Side-chain preferences of a nanobody directed at an imine deaminase

The target is the reactive intermediate/imine deaminase from Actinomycetes.

Target sequence: MSDTTVIRTEGAPAPAHTFSQGIKKGNLLQVSGQGPMDPVTNKYIAEGDVREQTRRTLENVKAILEAGGASVEDVLMFRVYLTTRDDFAAMNDVYGEFIAANVPSGQLPCRTTVFVDLPHEVMLVEIDALAVTG

Starting nanobody, numbered sequentially along the chain: QVQLQESGGGLVQPGGSLRLSCTASESLYSFYIMGWYRQISGKERELVARIYSFGNPADYSDSVKGRFTITRDNTKNTVYLQMNSLKRGDTAVYYCNAARFYEGRIENIWGQGTQVTVSS

Computed backbone of the complex, before any changes:
């Protein structure tokens, strides 16, 4: 039997399509790409504001990590997807705040940042995460 | 070395007010977060309030919400904690903290602490 656990929480937006918020298998937890969606209203927020969108997106990732029994400090890799180079500095400022607030050891996870089209016109940013517990 | 200089502690009666100041030796934009922690005698150091450099709302512990306000003055490189409606349970050493990216990690910098005593 698989030791796979589907992670589901109301602290992050309901999945809009055929994917889970997160999947835990053994001590690995993959968080699906999150966008800047309000988990209560299920609407994208902060059109044109990558700082607020990054904050909301990271909080959605954090909620899924915690529902799976992990913390931000357990993250090995964040993948960040932006729609334009113009947003990199603002995203990175907010990302730095998030890591500083949530990683008491000060050790940084891996990160990849790329520039791509995203599934919804309001989205300026999407972020996924891979964590290892234990 | 970045240094944080706290001031403003002292003795105050219950219901009184104090304003703590924390001045950094460099621009506040060098830090992602500045904030105040406190250590009540016999307990672990705990977050009181923190303020972010790039637009996130300030965080407050539940025990001080509505009574304490954190603000910043970037021109003076100073963060303030306005403490109103002080209670005996607010007696503690208050520490300023700043967090920055430095040489491949997040570095936390601490002040030396300032005593706040709420007593009649």
């Amino acid at each position: 039997m698989s030791d796979t656990t589907v992670i589901r929480t109301e602290g992050a937006p309901a999945p809009a399509h055929t994917f889970s918020q997160g999947i835990k298998k053994g001590n690995l937890l993959q968080v699906s790409g999150q966008g800047p969606m309000d988990p209560v209203t299920n609407k994208y927020i902060a059109e044109g504001d990558v700082r607020e969108q990054t904050r909301r997106t990271l909080e959605n990732v954090k909620a899924i990590l915690e529902a799976g029994g992990a913390s931000v400090e357990d993250v090995l890799m964040f993948r960040v997807y932006l729609t334009t180079r113009d947003d990199f500095a603002a995203m990175n400022d907010v990302y730095g705040e998030f890591i500083a607030a949530n990683v008491p050891s000060g050790q940084l996870p891996c990160r990849t940042t790329v520039f791509v089209d995203l599934p919804h016109e309001v989205m300026l940013v999407e972020i996924d995460a891979l964590a290892v517990t234990g | 070395q970045v240094q944080l200089q706290e001031s403003g502690g002292g003795l105050v009666q219950p219901g009184g007010s104090l304003r703590l100041s924390c001045t950094a030796s460099e621009s506040l934009y060098s830090f992602y977060i500045m904030g105040w922690y406190r250590q009540i005698s016999g307990k672990e150091r705990e977050l009181v309030a923190r303020i972010y450099s790039f637009g996130n709302p300030a965080d407050y512990s539940d025990s001080v919400k509505g009574r304490f306000t954190i603000t910043r003055d970037n021109t003076k490189n100073t963060v303030y904690l306005q403490m109103n409606s002080l209670k005996r349970g607010d007696t503690a050493v208050y520490y300023c903290n700043a967090a920055r990216f430095y040489e491949g990690r997040i570095e936390n910098i601490w002040g030396q602490g300032t005593q706040v005593t709420v007593s009649s």

Nothing here has been measured, and all structures and effects on binding are computed predictions.

The first mutant changes Arg50 to Pro and Ser53 to Ala in the binder's CDR2. Arg50 grazes target Ala101, and Ser53 makes a backbone hydrogen bond to target Glu97. Predicted engagement of the target wanes sharply, and no reliable bound arrangement emerges. Proline may distort the backbone leading into the loop.

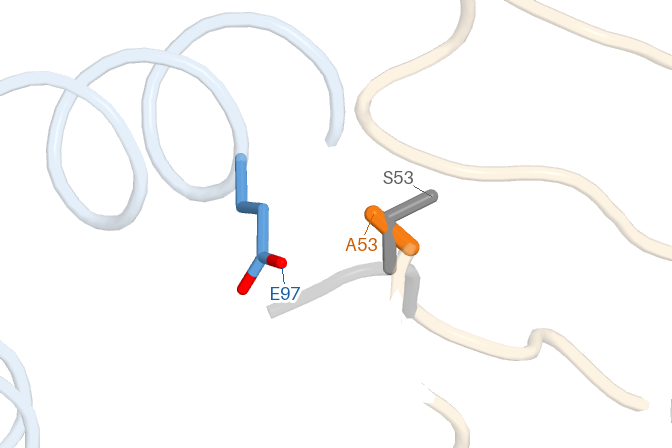
Ser53 to Ala near target Glu97, overlaid on the earlier pose, with the old side chain gray, the new one orange and the target blue. The close-ups each come from a single predicted structure, whose polar contacts are dashed; a bond that most other predictions lack is treated as absent in the text.

The second mutant changes Tyr32 to Thr and Ile33 to Gly in CDR1. Tyr32 lies against target Gly96, Glu97 and Ala100, and Ile33 against target Ala100 and Ala101. Where these mutations are made, computed affinity falls steeply. The binder's placement becomes uncertain, perhaps because smaller residues leave this target helix uncovered.

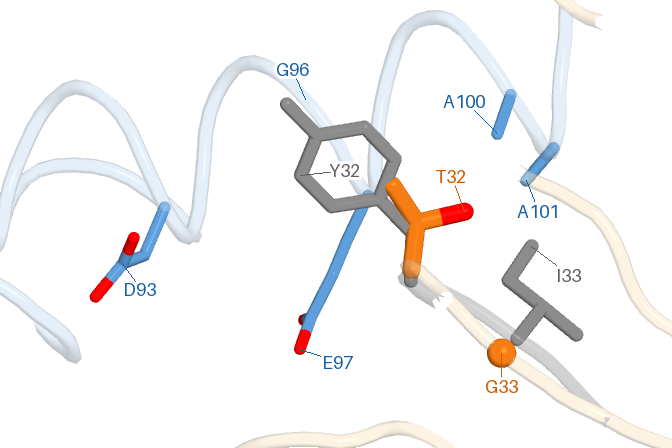
Tyr32 to Thr and Ile33 to Gly, overlaid on the earlier pose near target Gly96, Glu97, Ala100 and Ala101.

Next come Arg50 to Ile and Asn56 to Glu. Arg50 brushes target Ala101, while Asn56 rests on target Arg55 and hydrogen-bonds to target Glu97. Put simply, the binder is expected to stick far less tightly. No dependable complex is found, and repulsion between the new carboxylate and target Glu97 may contribute.

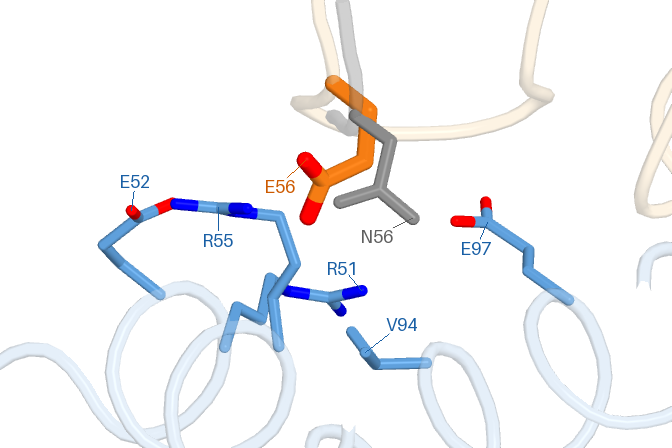
Asn56 to Glu, overlaid on the earlier pose near target Arg55 and Glu97.

Tyr52 to Arg and Phe54 to Tyr alter two CDR2 rings that contact target Glu97, with Phe54 also meeting target Asp93. Modelled engagement weakens greatly, leaving no clear pose. A flexible, charged arginine may be a poor substitute for a flat ring.

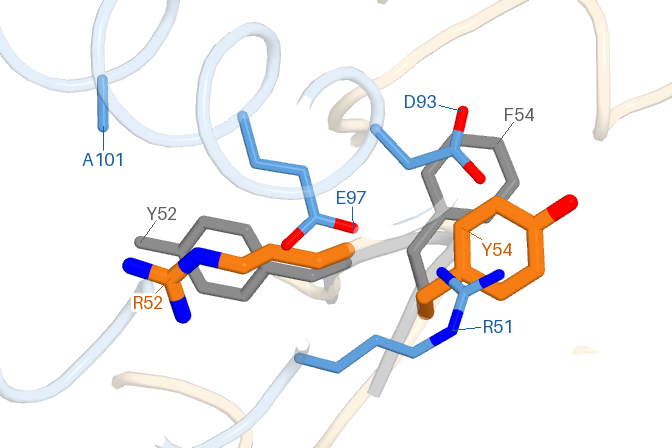
Tyr52 to Arg and Phe54 to Tyr, overlaid on the earlier pose near target Asp93 and Glu97.

The fifth mutant changes Tyr52 to Phe and Gly55 to His. Tyr52 leans on target Glu97, which Gly55 scarcely reaches. With these mutations, predicted affinity climbs, and the mutant replaces the starting sequence as the working design. Phe52 adds contact with target Ala101. His55 settles against target Arg51, Glu52, Arg55 and Val94, hydrogen-bonding to that glutamate and, through its backbone, to target Glu97. Bridging two helical segments plausibly helps, although neither mutation is tested alone.

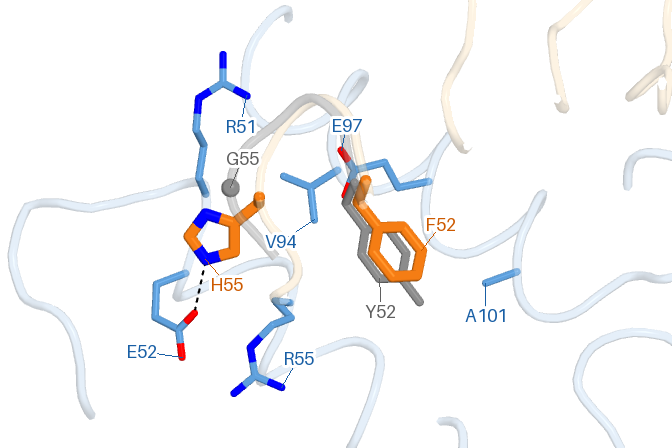
Tyr52 to Phe and Gly55 to His, with target Arg51, Glu52, Arg55, Val94, Glu97 and Ala101.

Ser53 to Lys and Asn56 to Thr follow. Both old residues hydrogen-bond to target Glu97, and Asn56 also touches target Arg55. The binder is predicted to hold more tightly, and both mutations are kept. Lys53 retains the backbone bond, while Thr56 hydrogen-bonds to target Arg55 as well as Glu97. This link may outweigh the contacts that Phe52 loses with target Ala101 and His55 with target Arg51, along with the lost bond to target Glu52.

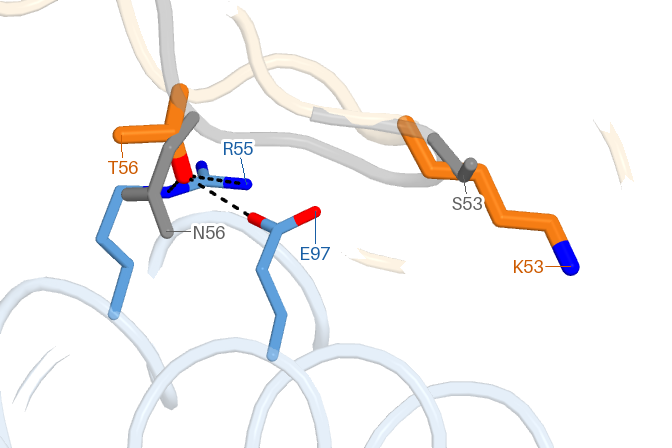
Ser53 to Lys and Asn56 to Thr, with target Arg55 and Glu97.

The seventh mutant changes Ile33 to Ser and Phe52 to Met, replacing residues that cover target Ala100 and Ala101 and target Glu97, respectively. Computed engagement drops markedly, with no trustworthy pose. A small polar serine probably suits the alanine methyl groups poorly, and methionine lacks the ring's flat face.

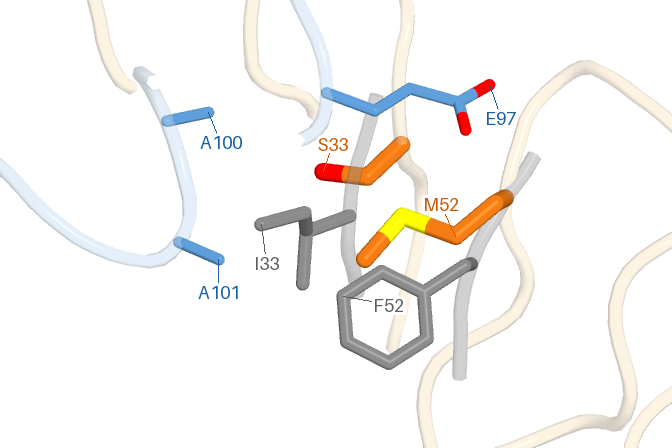
Ile33 to Ser and Phe52 to Met, with target Glu97, Ala100 and Ala101.

Ile33 to Arg is then paired with Ala99 to Leu in CDR3. Ile33 covers the same two alanines, and Ala99 skims target Ala100. Where both are introduced, predicted affinity plunges and the binder cannot be placed reliably. There may be too little room for longer side chains.

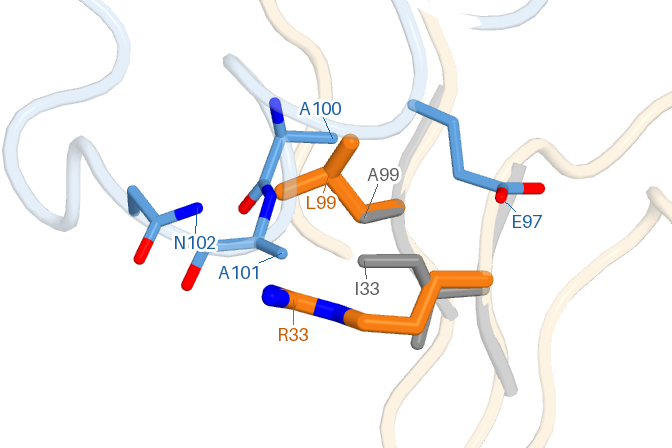
Ile33 to Arg and Ala99 to Leu, overlaid on the earlier pose near target Ala100 and Ala101.

The ninth mutant changes Phe52 to Arg and Thr56 to Asp. Phe52 rests on target Glu97, and Thr56 bonds to target Arg55 and Glu97. In short, the modelled binder sticks much less tightly. Its pose is unresolved, consistent with the earlier results for arginine at binder position 52 and an acid at 56.

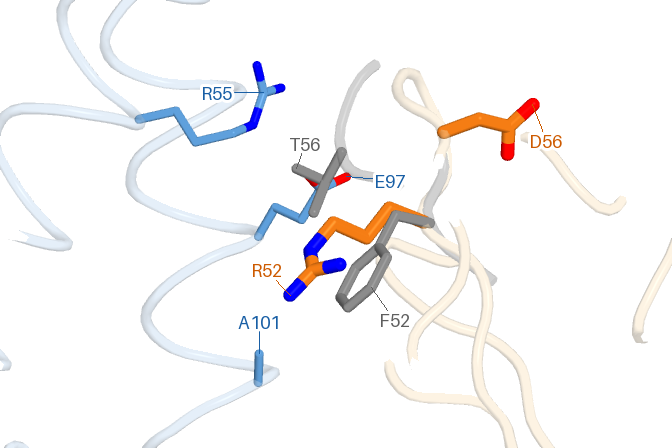
Phe52 to Arg and Thr56 to Asp, overlaid on the earlier pose near target Arg55, Glu97 and Ala101.

Next are Ile33 to Val and, in CDR3, Arg105 to Lys. Ile33 spans target Ala100 and Ala101, and Arg105 hydrogen-bonds to the backbone of target Ser105. Predicted engagement wanes severely. Val33 reaches only target Ala100, Lys105 trades the bond for contact with target Gln107, and Thr56 releases target Arg55. Even conservative replacements seem to cost useful reach.

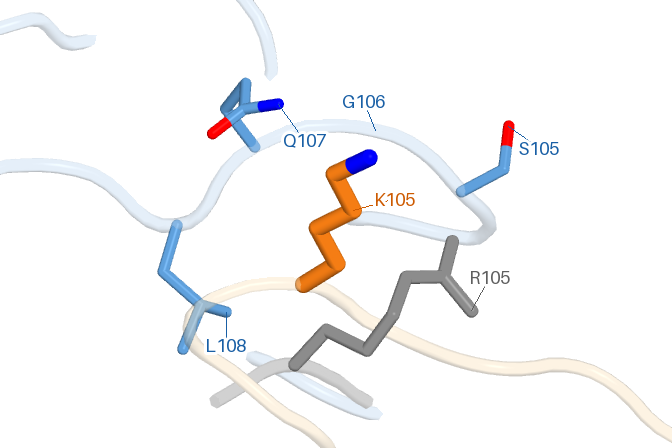
Arg105 to Lys, with target Ser105, Gly106, Gln107 and Leu108.

The eleventh mutant changes Glu103 to Gly and Ile106 to Val in CDR3. Glu103 has no lasting target contact, whereas Ile106 touches target Ala100, Gly106 and Leu108 and shares a backbone hydrogen bond with that glycine. With this pair, computed affinity rises, giving a new working design. Gly103 stays out of contact, but Val106 now nestles against target Ile99, Ala100, Val103 and Pro104. Phe52 and His55 recover their lost contacts, while Tyr32 leaves target Ala100 and Arg50 leaves target Ala101. A more flexible loop and a smaller side chain may together fit this nonpolar patch better.

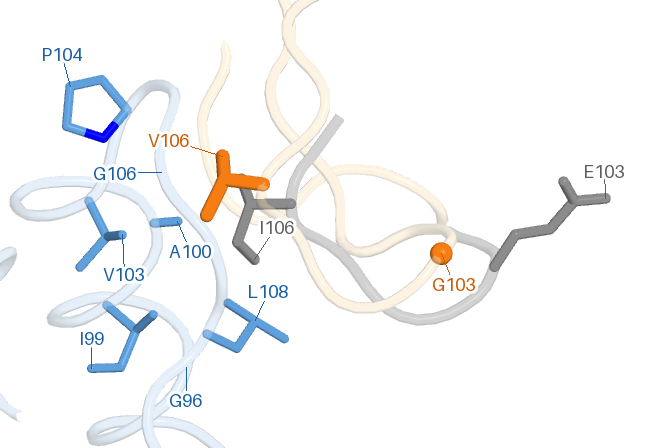
Glu103 to Gly and Ile106 to Val, with target Ile99, Ala100, Val103, Pro104, Gly106 and Leu108.

His55 to Gly and Thr56 to Asn restore two starting residues. His55 contacts target Arg51, Glu52, Arg55 and Val94, and both old residues bond to target Glu97. Put simply, the predicted grip is far looser. Asn56 bonds to target Arg55, but Gly55 merely grazes target Glu97, suggesting that the histidine's broad contact matters.

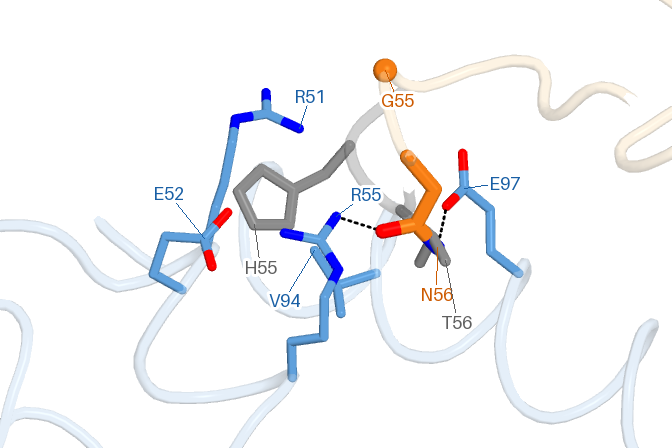
His55 to Gly and Thr56 to Asn, with target Arg51, Glu52, Arg55, Val94 and Glu97.

The thirteenth mutant changes Phe52 to Leu and Lys53 to Asn. Phe52 lies on target Glu97 and Ala101, while Lys53 now only brushes that glutamate. Modelled engagement falls heavily, without a credible pose. Hydrophobicity alone may not suffice at binder position 52, although every loss of its ring accompanies another mutation.

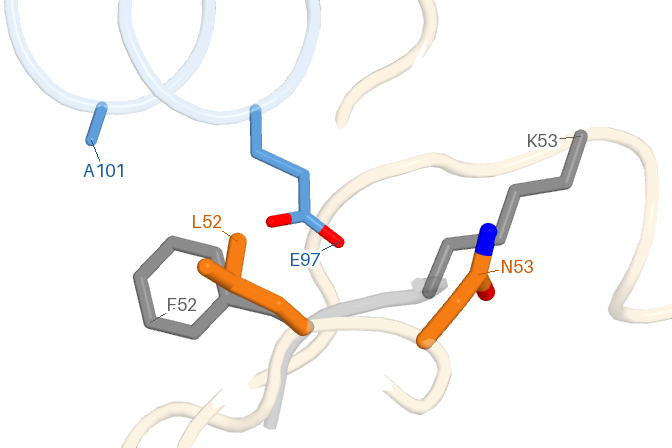
Phe52 to Leu and Lys53 to Asn, overlaid on the earlier pose near target Glu97 and Ala101.

Tyr29 to Ser in CDR1 and Ala58 to Pro in CDR2 replace residues with no persistent target contact. Where they are made, expected affinity climbs, and both join the working design. Neither new residue steadily touches the target, so contacts do not explain the gain.

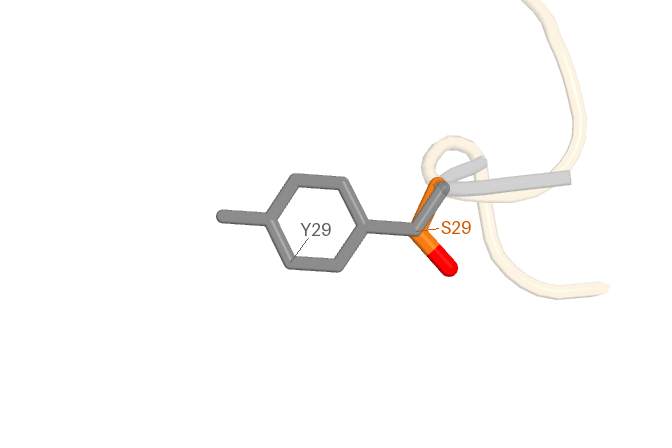
Tyr29 to Ser, with no target residue near enough to draw.

The fifteenth mutant changes Tyr32 to Ser and Phe54 to Tyr. Tyr32 covers target Gly96 and Glu97, and Phe54 meets target Asp93 and Glu97, with a backbone bond to the latter. The binder is predicted to stick much less tightly. Tyr54 preserves those interactions, but Ser32 hardly reaches the helix, Phe52 loses target Ala101 and His55 loses target Glu52. Despite some new contacts elsewhere, the missing ring may be costly, and the added hydroxyl on Tyr54 could also contribute.

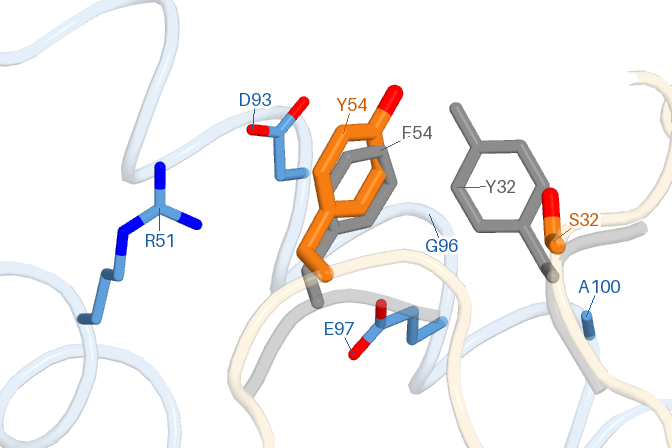
Tyr32 to Ser and Phe54 to Tyr, with target Asp93, Gly96 and Glu97.

Arg105 to Val is combined with Asn108 to Trp in CDR3. Arg105 now skims target Gly106, Gln107 and Leu108, and Asn108 hydrogen-bonds to the backbone of target Pro104. Computed engagement wanes sharply. Val105 makes only glancing contact, Trp108 rests on the proline without that bond, and Val106 loses target Ile99. Added bulk apparently does not make up for these losses.

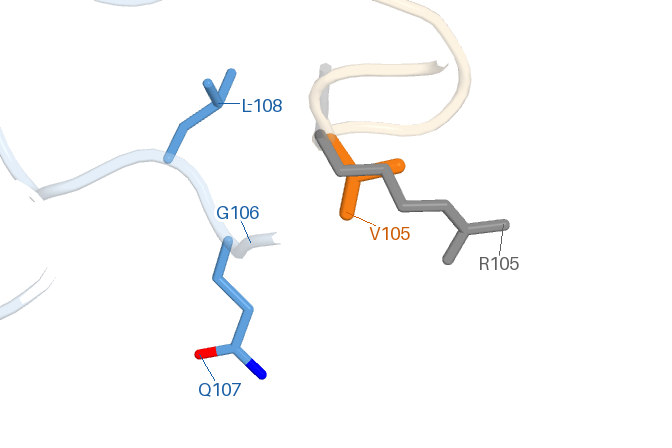
Arg105 to Val, with target Gly106, Gln107 and Leu108.

The best design overall is the fourteenth mutant, predicted to bind far better than the start through a confidently modelled interface. It carries Tyr29 to Ser, Tyr52 to Phe, Ser53 to Lys, Gly55 to His, Asn56 to Thr, Ala58 to Pro, Glu103 to Gly and Ile106 to Val.

Final sequence: QVQLQESGGGLVQPGGSLRLSCTASESLSSFYIMGWYRQISGKERELVARIFKFHTPPDYSDSVKGRFTITRDNTKNTVYLQMNSLKRGDTAVYYCNAARFYGGRVENIWGQGTQVTVSS

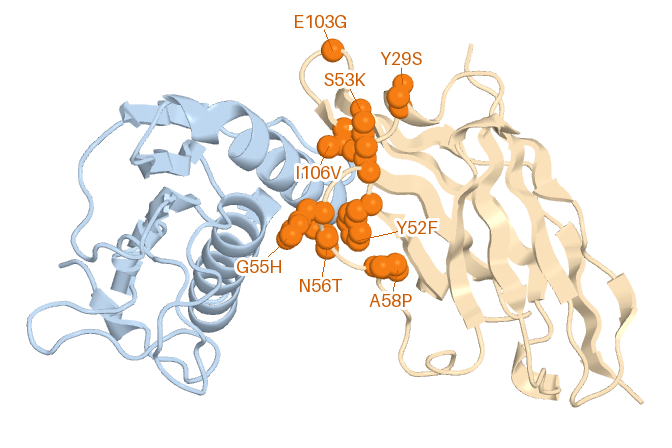
The final complex, with the target pale blue, the binder pale orange and side chains that differ from the start as orange spheres.

The predictions favor a binder that covers the target helix from Asp93 to Ala101 with rings at binder positions 32, 52 and 54 and isoleucine at 33. They favor hydrogen bonds to target Glu97 from the backbone of binder residues 54 to 56, with a small, neutral hydroxyl side chain at 56 and a histidine at 55 reaching target Arg51, Glu52 and Arg55. In CDR3, the nonpolar Phe101 and Val106 cover the patch around target Ile99 and Ala100, while Gly104 and Asn108 bond to the target backbone at Leu108 and Pro104, respectively. Because the mutations come in pairs, individual preferences remain inferences, but the predictions argue against removing the rings at binder positions 32, 52 and 55, replacing Ile33, placing an acid at 56, or trading CDR3 hydrogen bonds for bulk.